Mutations of a nanobody designed against an archaeal signal transduction protein

Target sequence: MKVGEVMTKNVITLRPDMTVKEAMEILVKNNIGGAPVTVNGKLVGIVTQRDLLSYLDMAYKRQGWIFIPTPFDIIEVPKLTALPYEKFTEIYEKFGQERIENVMQKKVYFVEPDDDIEDAIQLLGKAKVNRLPVVDKDKNVVGIITRGDILRALAGYKEKK

Starting nanobody (VHH) sequence: QVQLQESGGGLVQAGGSLRLSCAASGSISSFYYVGWYRQAPGKQRELVAAIITDDYTDYANSVKGRFTISRDNAANTVYLQMNSLKPEDTAVYYCNVDRDSSVYPGYDYWGQGTQVTVSS

Structure prediction before any mutation:
Amino acid sequence: MKVGEVMTKNVITLRPDMTVKEAMEILVKNNIGGAPVTVNGKLVGIVTQRDLLSYLDMAYKRQGWIFIPTPFDIIEVPKLTALPYEKFTEIYEKFGQERIENVMQKKVYFVEPDDDIEDAIQLLGKAKVNRLPVVDKDKNVVGIITRGDILRALAGYKEKK
Amino acid sequence: QVQLQESGGGLVQAGGSLRLSCAASGSISSFYYVGWYRQAPGKQRELVAAIITDDYTDYANSVKGRFTISRDNAANTVYLQMNSLKPEDTAVYYCNVDRDSSVYPGYDYWGQGTQVTVSS
């Protein structure tokens, strides 16, 4: 089976100038875990809900200071295992204002329509991702192939002609 | 297999300029991603600048307005023009390219690196 026979062809894509908030709304509204980022139809990145949540988690954990020890003055970096509600809301709102281009994965694993699905399976495992953009030779996004698409194909889902 | 050779590093005073070059042994015109990374001692390797697909450029915030990435496809060379250099720019700079095909092992190519040292 070829990637082009298994892939989802109606791809929802994002722009680099979108905010994280806008992108999250699109992903949630369309019940998708991630989407390619494109400029004039060409692949420039990918965004997933998991990557955005991981980025937020890292931003939350970076609430420490630089300290300068002296013989009588020690400023200890606070351990931020929990934040007050107001501080969490501030971090979350600032994250929502970030541009997608600043948080997207720019080194994107992708496949082409004529690749075998076995190659896509191997790449999904190697890259530890749940989906791959499908691009043509000019890097135009023509589809997306997910683990779900592959599982349906392997479970004997009949190819439509 | 593509081999990458960086050049143009060295010692420079703060405020100075350097131009890094990365010569590829094969065509770079079809690569999805070409870029420069740097690694200072004790720090993680970080993106400096990249060209993605045709001409979409990406710069680290710390270098915007000072550094310019470019490529010459006819010469199979990627450049990094570094102006207004600061001591904080001191690092080993690595060239990186991704192949047109993502299916094969090693489609992600790296050079050996070139040292840039900016004195105050």

The site on the target comprises strand residues Val39 and Lys42 to Gly45, loop residues including Lys106, Lys107, Val108, Phe110 and Lys139, and helix residues Glu101, Asp119 and Leu123. Each chain is numbered sequentially, without an antibody numbering scheme. Mutations are always in the nanobody, and each step is compared with the best design so far, the working design. All structures and binding effects are computed and await experimental testing.

Step 1. Tyr32Phe (CDR1), Asp54Ala (CDR2) and Asp100Glu (CDR3) are combined. Tyr32 lies against target Leu43, Val44, Lys107, Val108 and Phe110 and hydrogen bonds to the backbone of Val44 and Lys106. Asp54 and Asp100 form salt bridges with target Lys42 and Lys139, respectively. The variant ranks far lower. It has no reliable modelled pose, and no single mutation can be blamed.

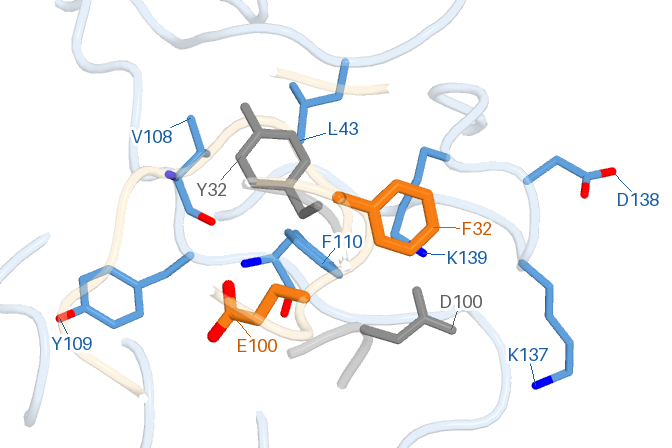
Tyr32Phe and Asp100Glu overlaid on the earlier pose near target Leu43, Phe110 and Lys139, with old side chains gray, new ones orange and target residues blue. Each close-up shows one of several predicted models, with close polar atoms joined by dashes; the text counts only contacts that most of the models share.

Step 2. Tyr32Phe alone removes the hydroxyl from the ring that sits by target Val44 and Lys106. Predicted affinity falls. Phe32 still rests on Leu43, Val108 and Phe110, but both backbone hydrogen bonds disappear, and nanobody Val103 leaves target Asp119. The hydroxyl probably fixes the ring in place in a way that hydrophobic packing alone cannot.

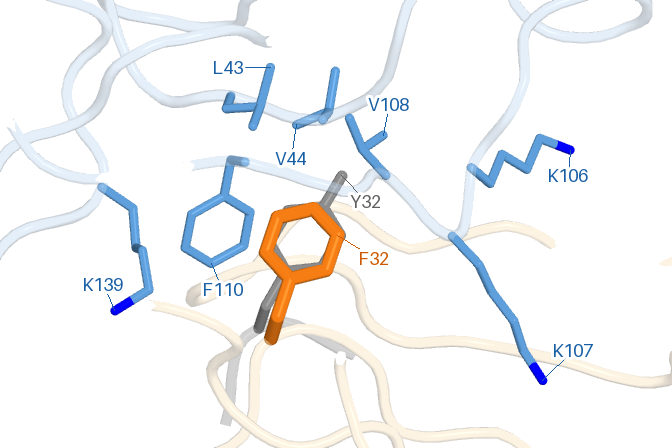
Tyr32Phe beside target Leu43, Val44, Lys106 and Phe110.

Step 3. Tyr32Glu accompanies Asn96Tyr and Asp98Trp in CDR3. Tyr32 holds the contacts described above, Asn96 hydrogen bonds to target Lys107, and Asp98 grazes that lysine. The predicted loss is large, and no dependable pose emerges. A charge on a hydrophobic patch and crowding around Lys107 are both plausible causes.

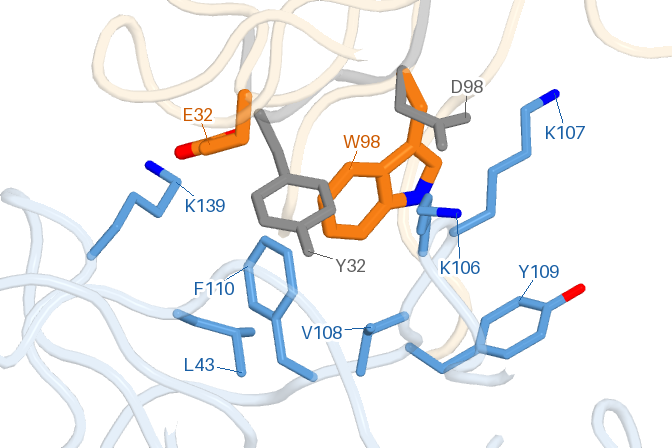
Tyr32Glu and Asp98Trp overlaid on the earlier pose near target Leu43, Lys107 and Phe110.

Step 4. Tyr33Ile replaces a CDR1 ring that lies along target Lys106 and Lys107. The variant is predicted to bind more weakly and cannot be placed with confidence. Lysines offer long hydrocarbon stems for packing, which the shorter, β-branched isoleucine may cover poorly.

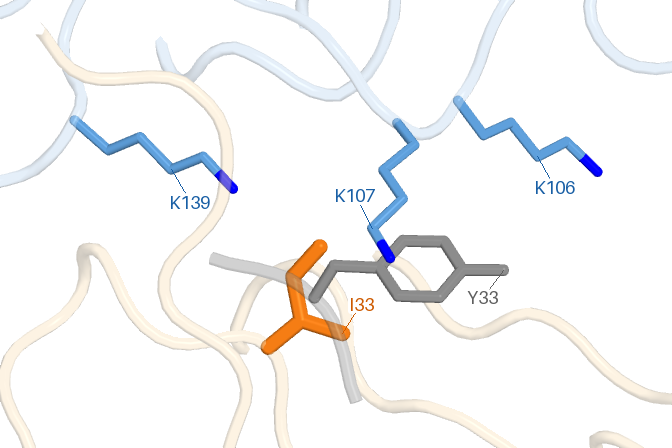
Tyr33Ile with target Lys106, Lys107 and Lys139.

Step 5. Ser102Trp enlarges a CDR3 residue that hydrogen bonds to the backbone of target Phe110. This is expected to reduce affinity sharply. The pose becomes uncertain, possibly because the indole is too bulky for the space the serine occupies.

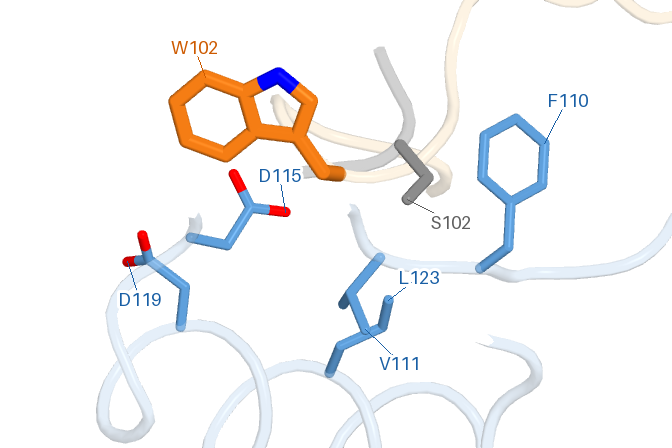
Ser102Trp near target Phe110, Asp115, Asp119 and Leu123.

Step 6. Asp100Gly removes the CDR3 side chain that pairs with target Lys139. Predicted affinity rises greatly, and the variant becomes the working design. Gly100 makes a backbone-to-backbone hydrogen bond with target Phe110, while the backbone of nanobody Ser30 now bonds to Lys139. Glycine's small size and conformational freedom probably let the loop settle against the target, outweighing the lost salt bridge.

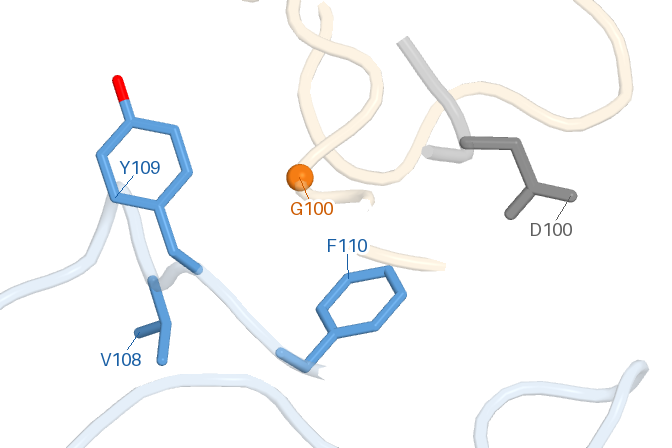
Asp100Gly, with the old nanobody overlaid on the new pose, beside target Val108, Tyr109 and Phe110.

Step 7. Ser30Tyr alters the CDR1 residue whose backbone bonds to target Lys139. The variant ranks lower. Tyr30 only brushes Lys139, and nanobody Tyr32 loses its packing on target Val44. The ring finds no substantial partner and may shift CDR1.

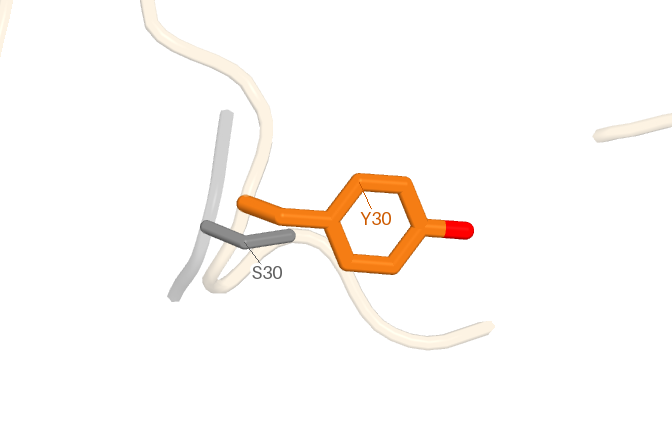
Ser30Tyr, with no target residue close enough to be drawn.

Step 8. Ser102Ala removes a hydroxyl that, in the working design, bonds to target Asp115 while the residue rests on Leu123. Predicted affinity is essentially unchanged, and Ser102 stays. Alanine keeps the Leu123 contact. Taken with step 5, this suggests that small size matters more here than the hydrogen bond.

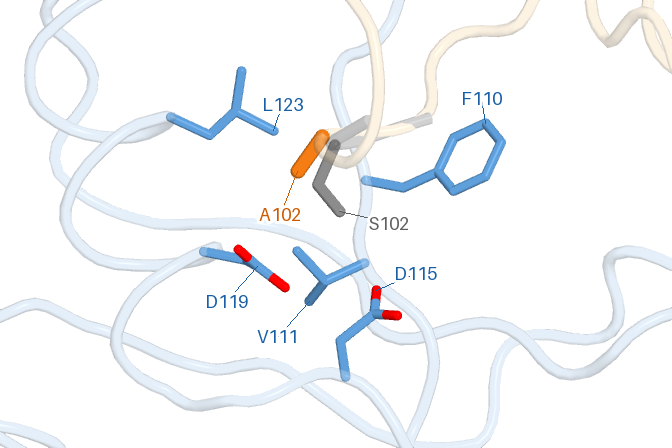
Ser102Ala near target Asp115, Asp119 and Leu123.

Step 9. Tyr32Arg, Gly100Arg and Ser101Leu are made together. Tyr32 spans the patch around target Leu43, Gly100 bonds to the Phe110 backbone, and Ser101 lightly touches Phe110 and Leu123. A large predicted loss follows, with no trustworthy pose. The arginines may disrupt close-fitting contacts and bring positive charge to a lysine-rich surface, but the three effects cannot be separated.

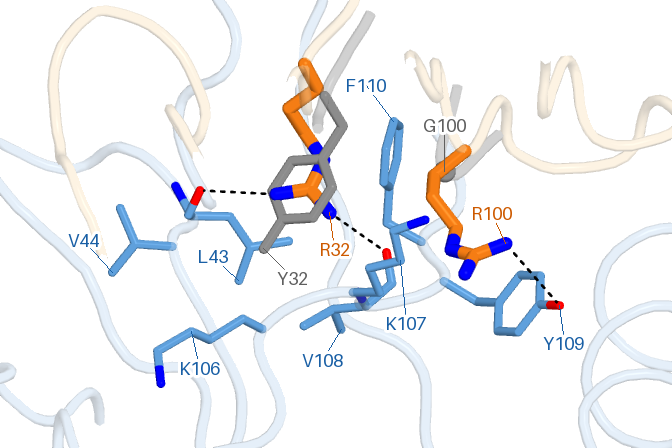
Tyr32Arg and Gly100Arg near target Leu43, Lys106, Lys107 and Phe110.

Step 10. Tyr33Trp, Thr53Ser and Tyr104Lys change all three CDRs. Tyr33 now contacts only target Lys107. Thr53 lies against Lys42 and Lys139 and bonds to the Leu43 backbone, and Tyr104 has no stable target contact. The variant is predicted to bind more tightly, and all three mutations are carried forward. Trp33 covers both Lys106 and Lys107, Ser53 keeps the Leu43 bond and Lys139 contact, and Lys104 remains without a steady partner. Target Lys139 trades its bond to Ser30 for bonds to the Ser29 and Phe31 backbones and a salt bridge with Asp54. The broader ring and this rearrangement may both help, although no mutation is isolated.

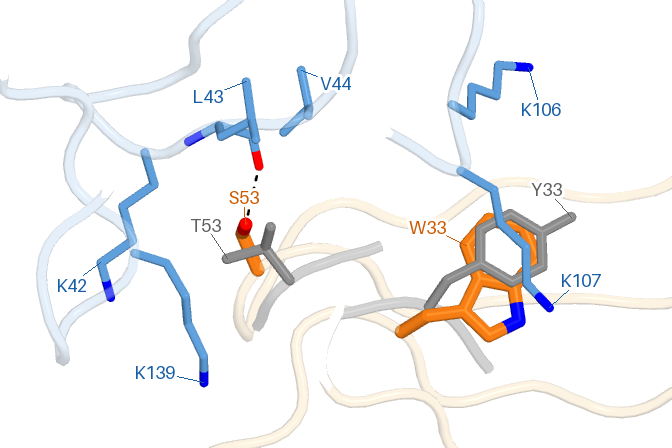
Thr53Ser and Tyr33Trp with target Lys42, Leu43, Lys106, Lys107 and Lys139.

Step 11. Ser30Lys lengthens a residue that now only skims target Lys139. The variant ranks about level and is not kept. Lys30 is equally peripheral, which may explain the tolerance. Elsewhere, nanobody Lys104 gains a salt bridge with target Asp115, and Phe31 loses its bond to Lys139.

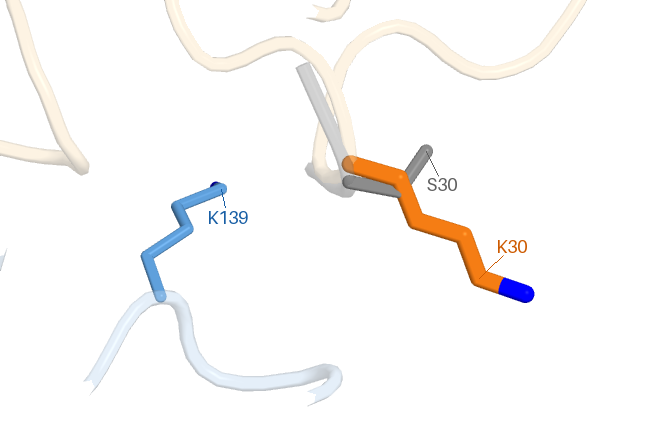
Ser30Lys beside target Lys139.

Step 12. Trp33Gln puts an amide in place of the indole covering target Lys106 and Lys107. Predicted affinity falls steeply. Gln33 bonds to the Lys106 backbone but gives up the packing, and neighboring Tyr32 loses its own Lys106 bond and its Leu43 contact. New contacts from nanobody Phe31 and Asp55 apparently cannot make up for the lost nonpolar surface and the disturbance of Tyr32.

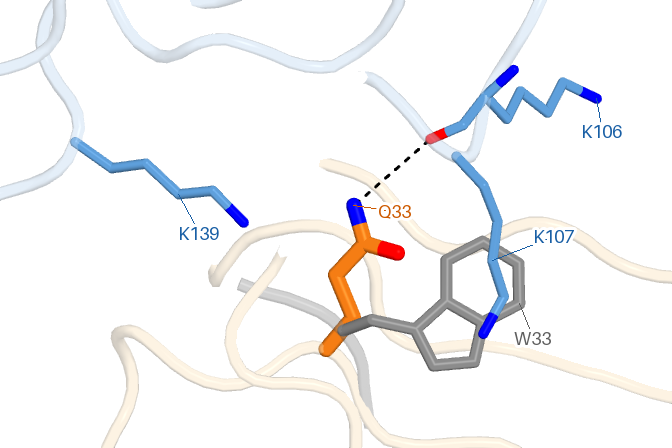
Trp33Gln with target Lys106, Lys107 and Lys139.

Step 13. Trp33Met substitutes a flexible thioether for the same indole on target Lys106 and Lys107. There is no clear predicted change, and Trp33 stays. Met33 lies against Lys107, which also gains packing from framework Tyr37 and a salt bridge from nanobody Asp108. A ring thus seems dispensable if the side chain is nonpolar and, unlike isoleucine, long enough to follow a lysine stem.

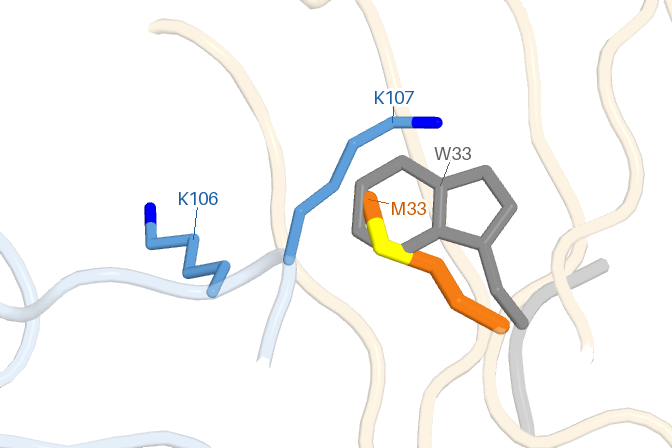
Trp33Met against target Lys106 and Lys107.

Step 14. Asp98Ser removes a CDR3 carboxylate that by now rests against target Lys107 in a salt bridge. The variant ranks far lower. Ser98 makes no lasting contact, and CDR2 loses the salt bridge from Asp54 to target Lys42 and the packing of Tyr56 on Val39. The Asp98 charge pair probably steadies the whole pose.

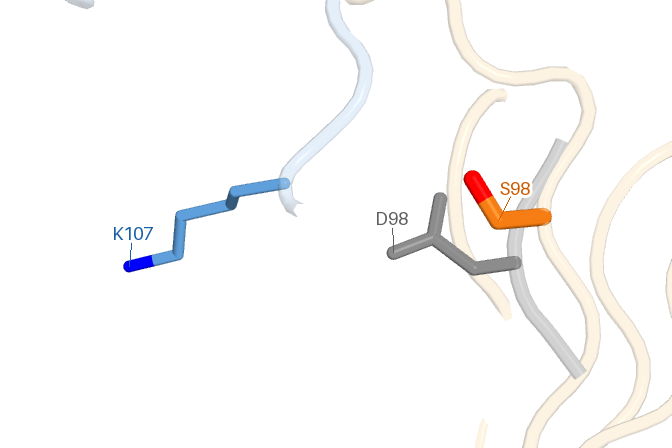
Asp98Ser beside target Lys107.

Step 15. Ser101Gly trims a CDR3 residue in marginal contact with target Phe110. Predicted affinity holds steady, and the working design is retained. Gly101 only grazes Tyr109, Phe110 and Leu123, and nanobody Phe31 loses its bond to Lys139. The serine side chain appears to contribute little.

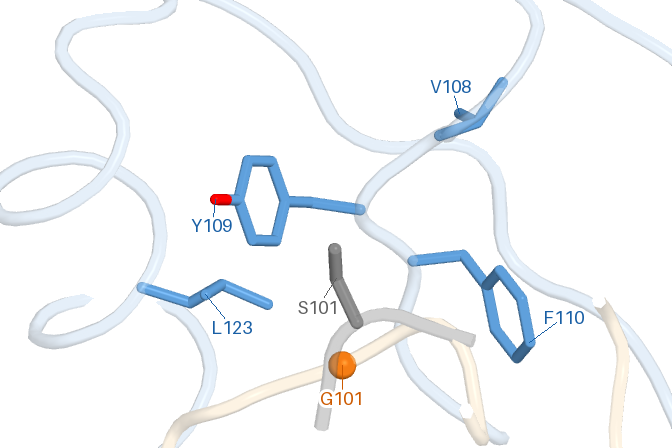
Ser101Gly near target Tyr109, Phe110 and Leu123.

Step 16. Ser30Thr, Asp54Phe and Val103Ile are combined. Ser30 skims target Lys139, Asp54 forms salt bridges with Lys42 and Lys139, and Val103 sits on Asp119 and Leu123. The variant ranks about the same and is not adopted. Phe54 lies against Lys42, Asp138 and Lys139, and Ile103 keeps the valine's contacts. The Thr30 backbone takes over bonding to Lys139 from Ser29 and Phe31. Packing may replace the salt bridges, though opposing effects could also cancel.

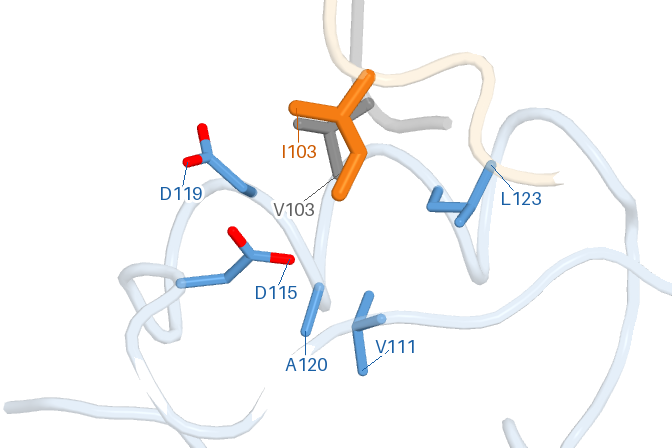
Val103Ile near target Asp119, Ala120 and Leu123.

The best design overall comes from step 10 and carries Tyr33Trp, Thr53Ser, Asp100Gly and Tyr104Lys. It ranks far higher than the start, with a moderately confident predicted interface.

Final nanobody sequence: QVQLQESGGGLVQAGGSLRLSCAASGSISSFYWVGWYRQAPGKQRELVAAIISDDYTDYANSVKGRFTISRDNAANTVYLQMNSLKPEDTAVYYCNVDRGSSVKPGYDYWGQGTQVTVSS

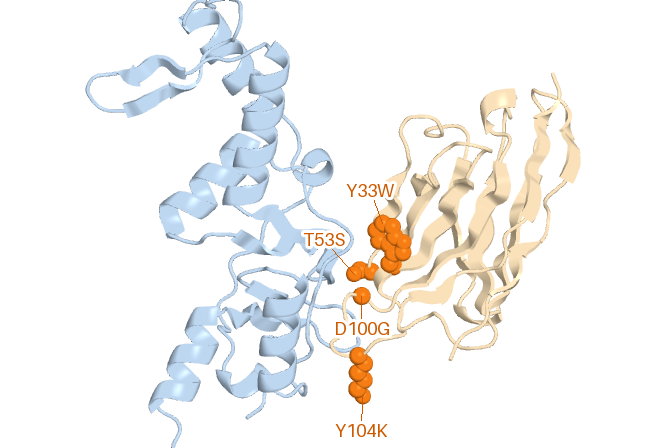
The final complex, with the target pale blue, the nanobody pale orange and side chains that differ from the start as orange spheres.

The predictions favor a binder that fits the hydrophobic patch of target Leu43, Val108 and Phe110 and engages the surrounding lysines through both their stems and their charges. Nanobody position 32 calls for tyrosine, with its ring on the patch and its hydroxyl available to the target backbone. Position 33 suits tryptophan or methionine along Lys107, and position 98 suits aspartate paired with that lysine. Glycine at 100 gives the clearest single predicted gain, and 102 is best kept small.

Nanobody Ile52, Tyr56, Asp58 and Asn96 also carry the modelled interface, contacting target Val44, Glu101, Lys106 and Lys107 among others, but none is varied alone. Positions 30 and 101 allow some variation, as do 54 and 103 in the combination tried. The predictions argue against phenylalanine at 32, isoleucine or glutamine at 33, large rings at 30 or 102, and loss of the negative charge at 98.